Interviewer: The target is a bacterial ParE-like toxin domain-containing protein: MKIRRSASFFKDYKNLPAQIQIRADKQLLSLVENPKHPSLRIKKLRGTDIFEIRVTQGYRLTFKIEKEFLILRRIGTHDLLKQEGRR

The starting binder is a nanobody: QVQLQESGGGLVQAGGSLRLSCAASGRTFSLLDMGWYRQAPGKEREFVATISSGGSTLYADSVKGRFTISRDNAKNTVYLQMNSLKPEDTAVYYCAALFNILLSGPSRDEARVAYWGQGTQVTVSS

Structure prediction before any mutation:
């Protein structure tokens, strides 16, 4: 599984508090190792090919899978990611 | 989950050398930054060295020029070559696995460690 990061993801990540960046790193590693890990709370956004995992109570990360790539889309507060469900 | 197992510790005279190994389980090794930390009795654990997934290295000032970190992705193993050992190097040495989403080179930040090994004792006699 190879990881790609969108330009939006780089910008989103760099704007996070440091503590959230650290937690996001650990959650992504868990996702790659075991996507069924309970802490991930992985779900598919309704009507899309986009998945969401929990980073913290208030922060989420979205991605999609294309062939062997895990494509990181956005990371931010739950409210900021509401637009991901439109596709 | 990744499990880390150190080996190669022991007793050595000052001025001597040891090579530590750390074998990692699982299939994510090539994505991980790997590192070594150490803890002497009564002291806080301290950074020794890291090597990024891409091979870039970072060392604590106290070991620079004497220790060399390397990795072998085919064997899922990271190494620490320790030369010119001093009594002050006496500690339990811990293998560490770190991950950074941006893959932005090696980090000494212990808060980013995802997995720790059990530790191996290095004792340097004077």
């Amino acid at each position: 599984m190879k990881i790609r990061r969108s330009a939006s993801f780089f910008k989103d990540y760099k704007n996070l508090p440091a503590q959230i960046q650290i937690r996001a790193d650990k959650q992504l590693l868990s996702l790659v190792e075991n996507p069924k890990h309970p802490s991930l709370r992985i779900k598919k956004l309704r009507g899309t090919d986009i998945f969401e995992i929990r980073v913290t109570q208030g922060y989420r990360l979205t991605f999609k899978i294309e062939k062997e790539f895990l494509i990181l889309r956005r990371i931010g507060t739950h409210d900021l990611l509401k637009q991901e469900g439109r596709r | 989950q990744v499990q880390l197992q150190e080996s190669g510790g022991g007793l050595v005279q000052a001025g001597g050398s040891l090579r530590l190994s750390c074998a990692a389980s699982g299939r994510t090794f090539s994505l991980l930054d790997m590192g070594w930390y150490r803890q002497a009795p009564g002291k806080e654990r301290e950074f020794v060295a890291t090597i990024s997934s891409g091979g870039s290295t970072l060392y604590a000032d106290s070991v620079k020029g004497r220790f060399t970190i390397s990795r072998d992705n085919a064997k899922n193993t990271v190494y620490l070559q320790m030369n010119s050992l001093k009594p002050e190097d006496t500690a339990v040495y811990y293998c560490a696995a770190l991950f950074n989403i941006l893959l932005s080179g090696p980090s000494r930040d212990e808060a980013r460690v995802a997995y720790w090994g059990q530790g191996t004792q290095v004792t340097v006699s004077s």

Where do they meet?

Designer: On a mostly helical target surface, where Phe9, Phe10, Tyr13, Leu28, Leu29 and Val32 offer hydrophobic packing beside the charged Arg5, Asp25 and Glu33. The binder engages it mainly through CDR3, with help from CDR1. All structures and binding effects here are computed predictions, not measurements. Numbering is sequential along each chain, not an antibody scheme, and each trial edits the best binder so far, the template.

Interviewer: What does L102M do in CDR3?

Designer: Binder Leu102 lies against target Phe10, Tyr13 and Lys14. Predicted binding is about unchanged, so the template stays. Methionine keeps both aromatic contacts and drops the lysine, suggesting that the rings matter most.

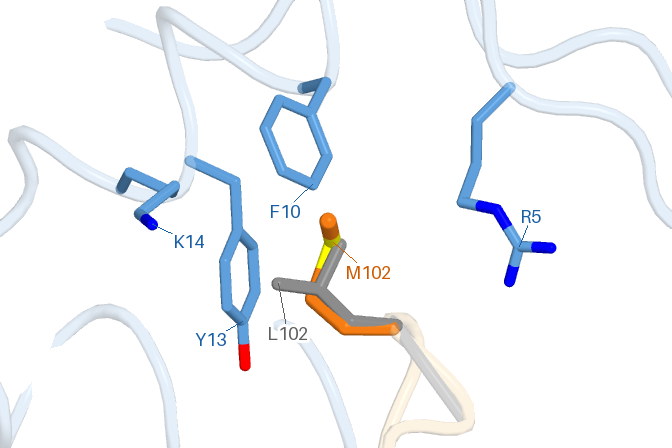
L102M near target Phe10, Tyr13 and Lys14, with the old side chain gray, the new one orange and target residues blue. Here and below, any dashes link polar atoms that lie close in one sampled model; some don't hold up in repeat predictions, and the text doesn't count them.

Interviewer: And I101E, next door?

Designer: Binder Ile101 hydrogen-bonds through its backbone to target Arg5 and Asp25, and contacts target Phe9, Tyr13, Ala24, Asp25 and Leu28. Glutamate is predicted to weaken binding. No reliable pose emerges; a negative charge probably suits neither the hydrophobic surroundings nor the nearby aspartate.

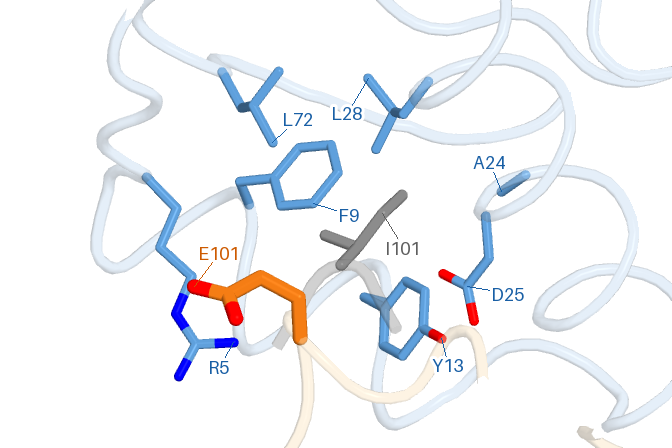
I101E among target Arg5, Phe9, Tyr13 and Asp25.

Interviewer: What about T28N+I101A+L103G?

Designer: Besides that isoleucine, this replaces CDR1's Thr28, against target Leu29, Val32 and Glu33, and CDR3's Leu103, against target Arg5. The variant is predicted to bind more tightly and becomes the template. Binder Ala101 keeps the backbone bonds and aromatic contacts, Asn28 and Gly103 only graze the target, and binder Phe99 gains target Ile3. Smaller side chains may let CDR3 settle better, though no single edit can take the credit.

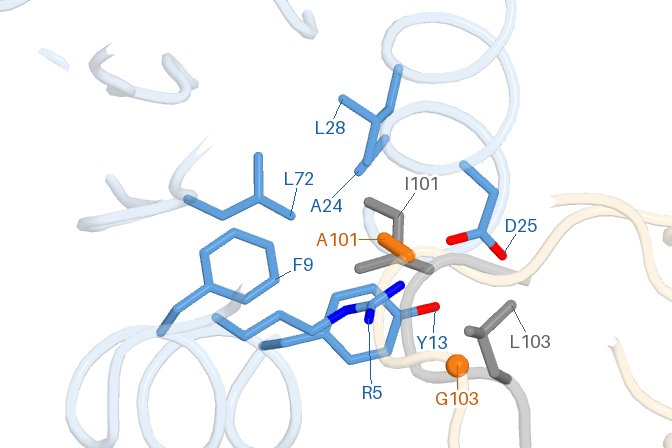
I101A and L103G with target Arg5, Phe9, Tyr13 and Asp25.

Interviewer: How does L31W fare?

Designer: Leu31, in CDR1, brushes target Met1, Ile3 and Val32. Tryptophan scores below the template. It packs against those residues and target Lys2 as well, so added contact is no guarantee, and the contacts don't explain the loss.

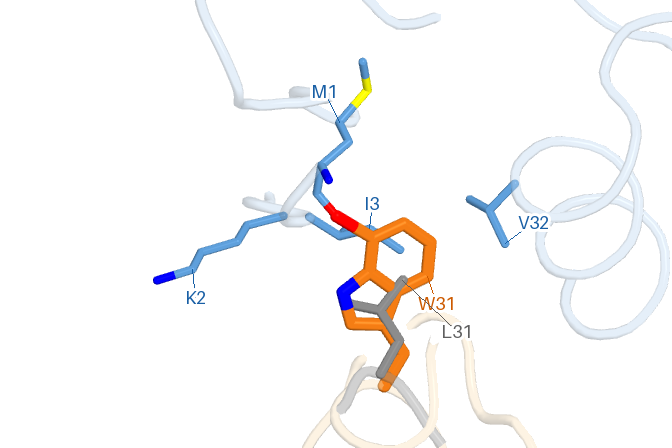
L31W beside target Met1, Lys2, Ile3 and Val32.

Interviewer: And N28T+F99I+N100F?

Designer: Binder Phe99 rests on target Ile3, Asp25, Leu28 and Leu29. Binder Asn28 grazes target Met1 and Val32, and binder Asn100 grazes target Arg5, Tyr13 and Asp25. The set is predicted to impair binding severely, leaving no dependable pose. A branched side chain at 99 or a bulky ring at 100 might distort CDR3.

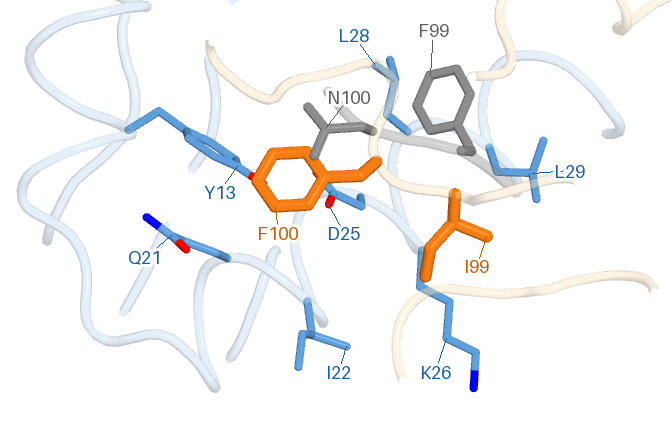
F99I and N100F with target Tyr13, Asp25, Leu28 and Leu29.

Interviewer: What of F99L+N100W+A101V?

Designer: This changes the same CDR3 pair plus binder Ala101, which sits against target Phe9 and Tyr13. It is expected to reduce affinity sharply, and the binder's placement becomes uncertain. Enlarging adjacent residues could crowd the backbone bonds, but the edits can't be separated.

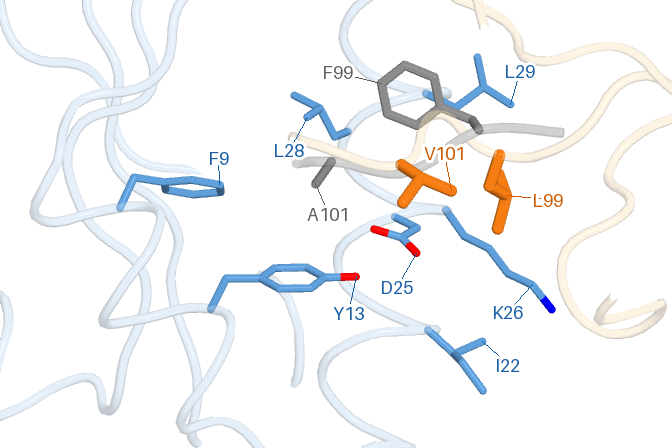
A101V and F99L laid onto the earlier design's pose, near target Phe9, Tyr13 and Leu29.

Interviewer: And N28T+N100T+A101V?

Designer: Both binder asparagines make only light contact, while the alanine supplies those backbone bonds. This variant is predicted to bind more weakly. The threonines touch lightly too. Valine keeps the bonds and adds packing on target Ala24, Asp25 and Leu28, but binder Leu102 loses target Phe9. Extra bulk at 101 may shift its neighbor.

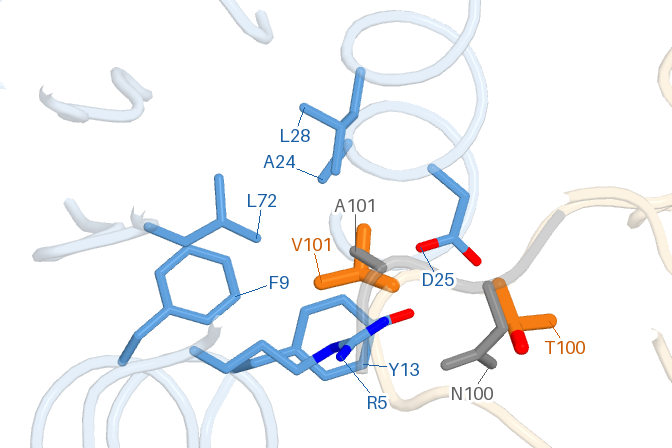
A101V and N100T with target Arg5, Phe9, Ala24 and Asp25.

Interviewer: What happens with R27L+F99E+Y115E?

Designer: Binder Arg27 skims target Glu33, and binder Phe99 covers the target's leucines. Tyr115, in CDR3, contacts target Leu29 and hydrogen-bonds to target Glu33. The variant scores far below the template, with no trustworthy pose. The glutamates plausibly sacrifice hydrophobic packing while bringing negative charge toward the target's own acids.

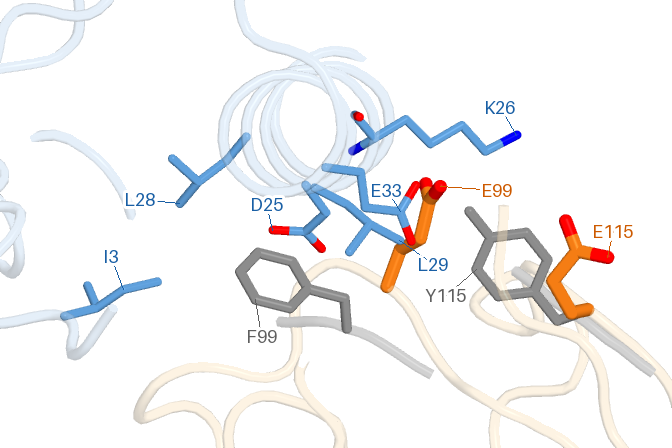
F99E and Y115E laid onto the earlier design's pose, near target Asp25, Leu29 and Glu33.

Interviewer: And A111K+R112Y+V113S, also in CDR3?

Designer: Binder Arg112 forms a salt bridge with target Asp25, hydrogen-bonds to target Tyr13 and leans on target Ile22. Binder Ala111 just reaches target Lys26, while binder Val113 has no steady contact. These edits are predicted to weaken binding greatly. The pose is unresolved, but losing the salt bridge is a likely contributor.

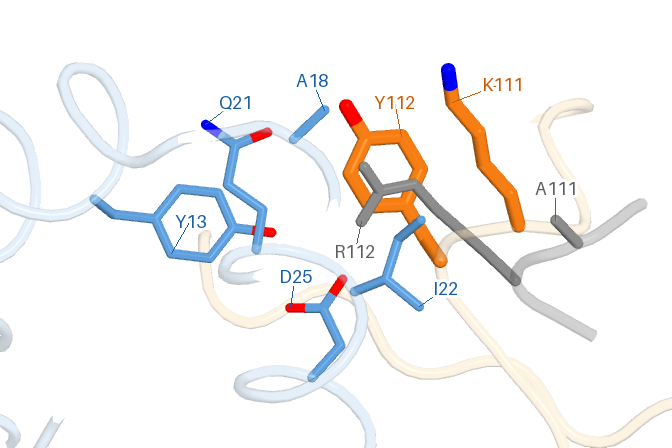
R112Y and A111K near target Tyr13, Ile22 and Asp25.

Interviewer: How about R27Y+F99I+L102N?

Designer: Binder Arg27 is peripheral and Phe99 central. Binder Leu102 contacts target Phe9, Phe10, Tyr13 and Lys14, with a backbone bond to target Arg5. The combination is expected to reduce affinity steeply and yields no credible pose. Polar asparagine probably suits the aromatic patch poorly, though the other edits may contribute.

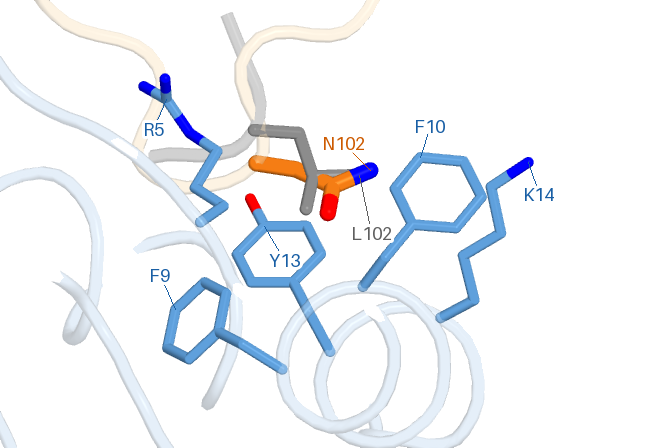
L102N beside target Phe9, Phe10, Tyr13 and Lys14.

Interviewer: And N28W+L31W+F99Y?

Designer: Both CDR1 residues lightly touch target Met1 and Val32, while the phenylalanine packs on target Leu28 and Leu29. The variant is predicted to bind far more weakly, without a settled pose. L31W is already unfavorable alone, and tyrosine may push a hydroxyl into hydrophobic surroundings.

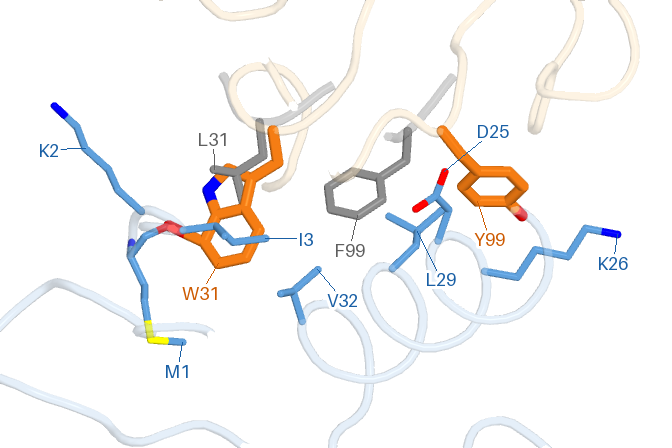
F99Y and L31W with target Met1, Ile3, Leu29 and Val32.

Interviewer: What does L31W+N100K+R112W do?

Designer: It replaces the binder's lightly engaged Leu31 and Asn100, and the arginine paired with target Asp25. It is predicted to impair binding heavily, and no clear pose remains. Tryptophan cannot form that salt bridge, and lysine at 100 apparently doesn't compensate.

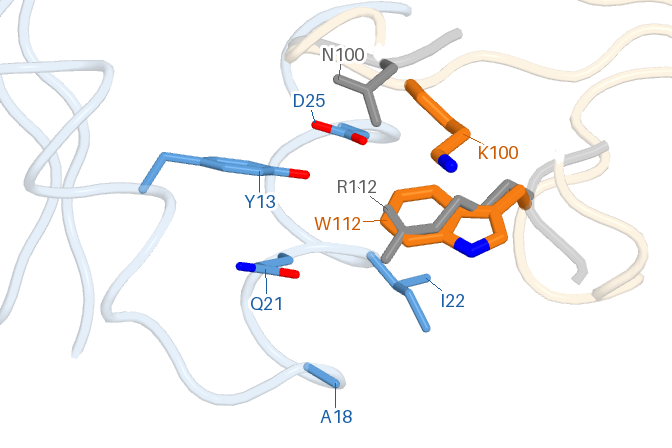
R112W and N100K near target Tyr13, Gln21, Ile22 and Asp25.

Interviewer: And R27N+L31V+F99Y?

Designer: Binder Arg27 and Leu31 skim the site's edge, while binder Phe99 occupies the leucine patch. This scores far below the template, with no reliable placement. Tyrosine at 99 is again a suspect, although it never appears without CDR1 edits.

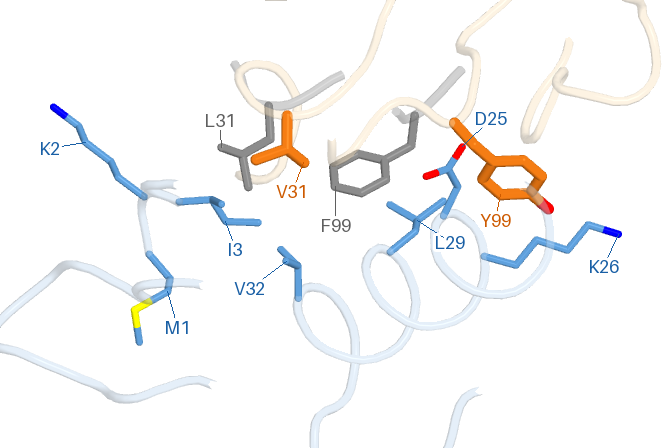
F99Y and L31V with target Ile3, Asp25, Leu29 and Val32.

Interviewer: What about G105P?

Designer: Gly105, in CDR3, has no steady contact with the target. Proline is predicted to strengthen binding greatly, and this becomes the template. It makes no steady contact either, and binder Phe99 loses its packing on target Asp25, so contacts don't explain the gain. Proline restricts the backbone and may hold the loop in a shape suited to binding.

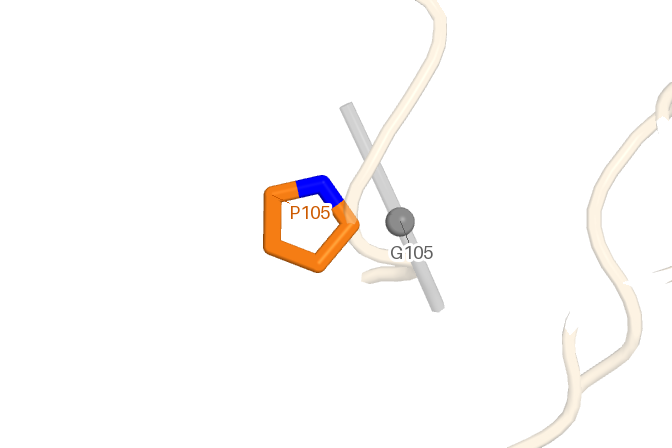
G105P, with no target residue close enough to be drawn.

Interviewer: And D33E+F99L+E110L?

Designer: Binder Phe99 now contacts target Ile3, Leu28 and Leu29; CDR1's Asp33 and CDR3's Glu110 have no lasting target contact. The variant is predicted to bind much more weakly. Yet leucine at 99 keeps the same partners, and the other edited residues stay uninvolved. Binder Arg27 and Leu102 even gain backbone bonds to target Glu33 and Arg5 respectively, and binder Leu32 gains target Leu29. The contacts leave this loss unexplained.

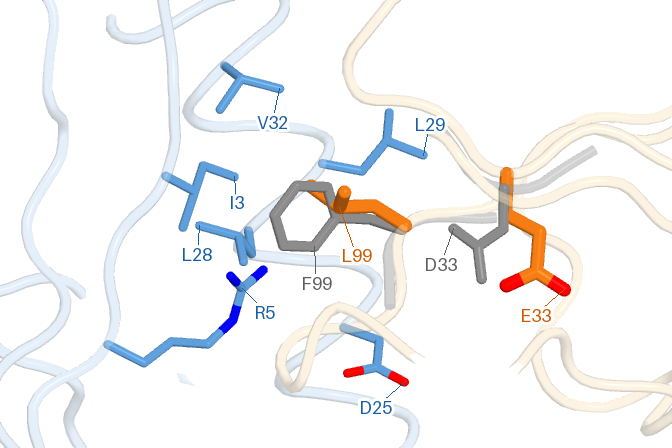
F99L and D33E with target Ile3, Arg5, Leu28 and Leu29.

Interviewer: What of S52T+F99L+E110L?

Designer: Ser52, in CDR2, has no steady target contact, and the other two start as just described. This set is expected to enhance affinity and becomes the template. Binder Leu99 contacts target Leu28, Leu29 and Val32, while binder Thr52 and Leu110 stay off the interface. Only positions 33 and 52 differ from the previous variant, suggesting that D33E hurts, S52T helps, or both, perhaps through loop support.

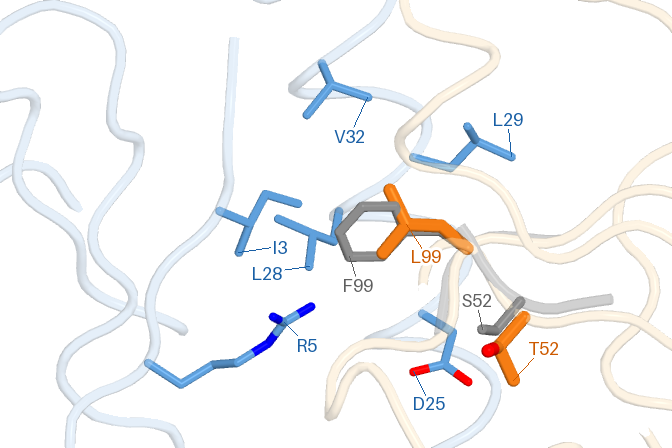
F99L and S52T with target Leu28, Leu29 and Val32.

Interviewer: And G54S+A101G+G103I?

Designer: Gly54, in CDR2, makes no steady contact, and binder Gly103 brushes target Arg5. Binder Ala101 has its backbone bonds and aromatic neighbors. The edits are predicted to weaken binding markedly, leaving the pose in doubt. Glycine at 101 may loosen the loop and forfeit packing, while isoleucine at 103 may crowd it.

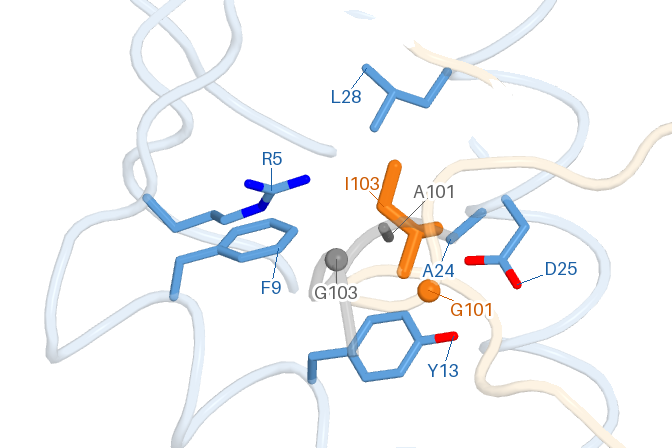
A101G and G103I laid onto the earlier design's pose, near target Arg5, Phe9 and Tyr13.

Interviewer: How does A101K+L102F+A114R fare?

Designer: Binder Ala101 and Leu102 cover the aromatic patch, and binder Ala114 grazes target Leu29. The variant scores far below the template, with no convincing pose. Every edit adds bulk, and a long, charged lysine seems a poor fit for the alanine's niche.

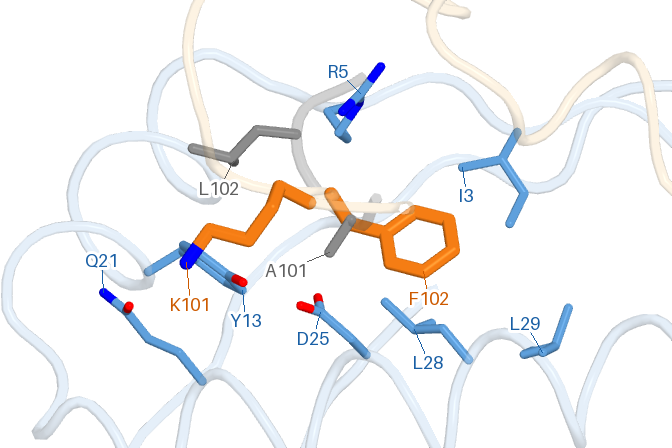
L102F and A101K near target Arg5, Tyr13 and Asp25.

Interviewer: Which design is best overall?

Designer: The one carrying T28N+S52T+F99L+I101A+L103G+G105P+E110L, which has a confidently modelled interface and is predicted to bind far more tightly than the start: QVQLQESGGGLVQAGGSLRLSCAASGRNFSLLDMGWYRQAPGKEREFVATITSGGSTLYADSVKGRFTISRDNAKNTVYLQMNSLKPEDTAVYYCAALLNALGSPPSRDLARVAYWGQGTQVTVSS

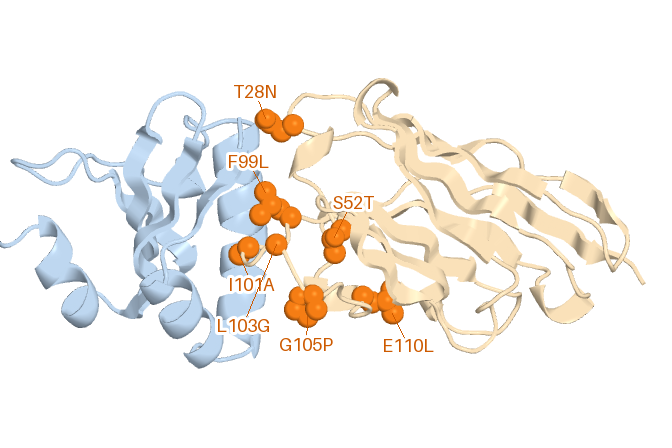
The final complex, target pale blue and binder pale orange, with side chains that differ from the start as orange spheres.

Interviewer: So what does this target want from a binder?

Designer: The predictions favor a CDR3 that combines hydrophobic packing with a few polar anchors. At binder position 101 they favor a small nonpolar residue, alanine, against target Phe9 and Tyr13, its backbone bonded to target Arg5 and Asp25. Position 102 suits leucine on the aromatic patch, with methionine comparable in the starting design. Position 99 suits phenylalanine or, depending on the accompanying edits, leucine over target Leu28 and Leu29. Proline at 105 gives the clearest single gain, despite making no steady contact.

They also favor keeping binder Arg112, which pairs with target Asp25 and hydrogen-bonds to target Tyr13 and Gln21, and binder Tyr115, which bonds to target Glu33. At the rim, binder Asn28 bonds to the backbone of target Val32, binder Leu31 packs against target Ile3 and Val32, and the backbone of binder Ala111 bonds to target Lys26.

The predictions argue directly against glutamate at 101 and tryptophan at 31. Less certainly, because these come in combinations, they disfavor bulky residues at 100, isoleucine, tyrosine or glutamate at 99, D33E, and replacing the binder's Arg112.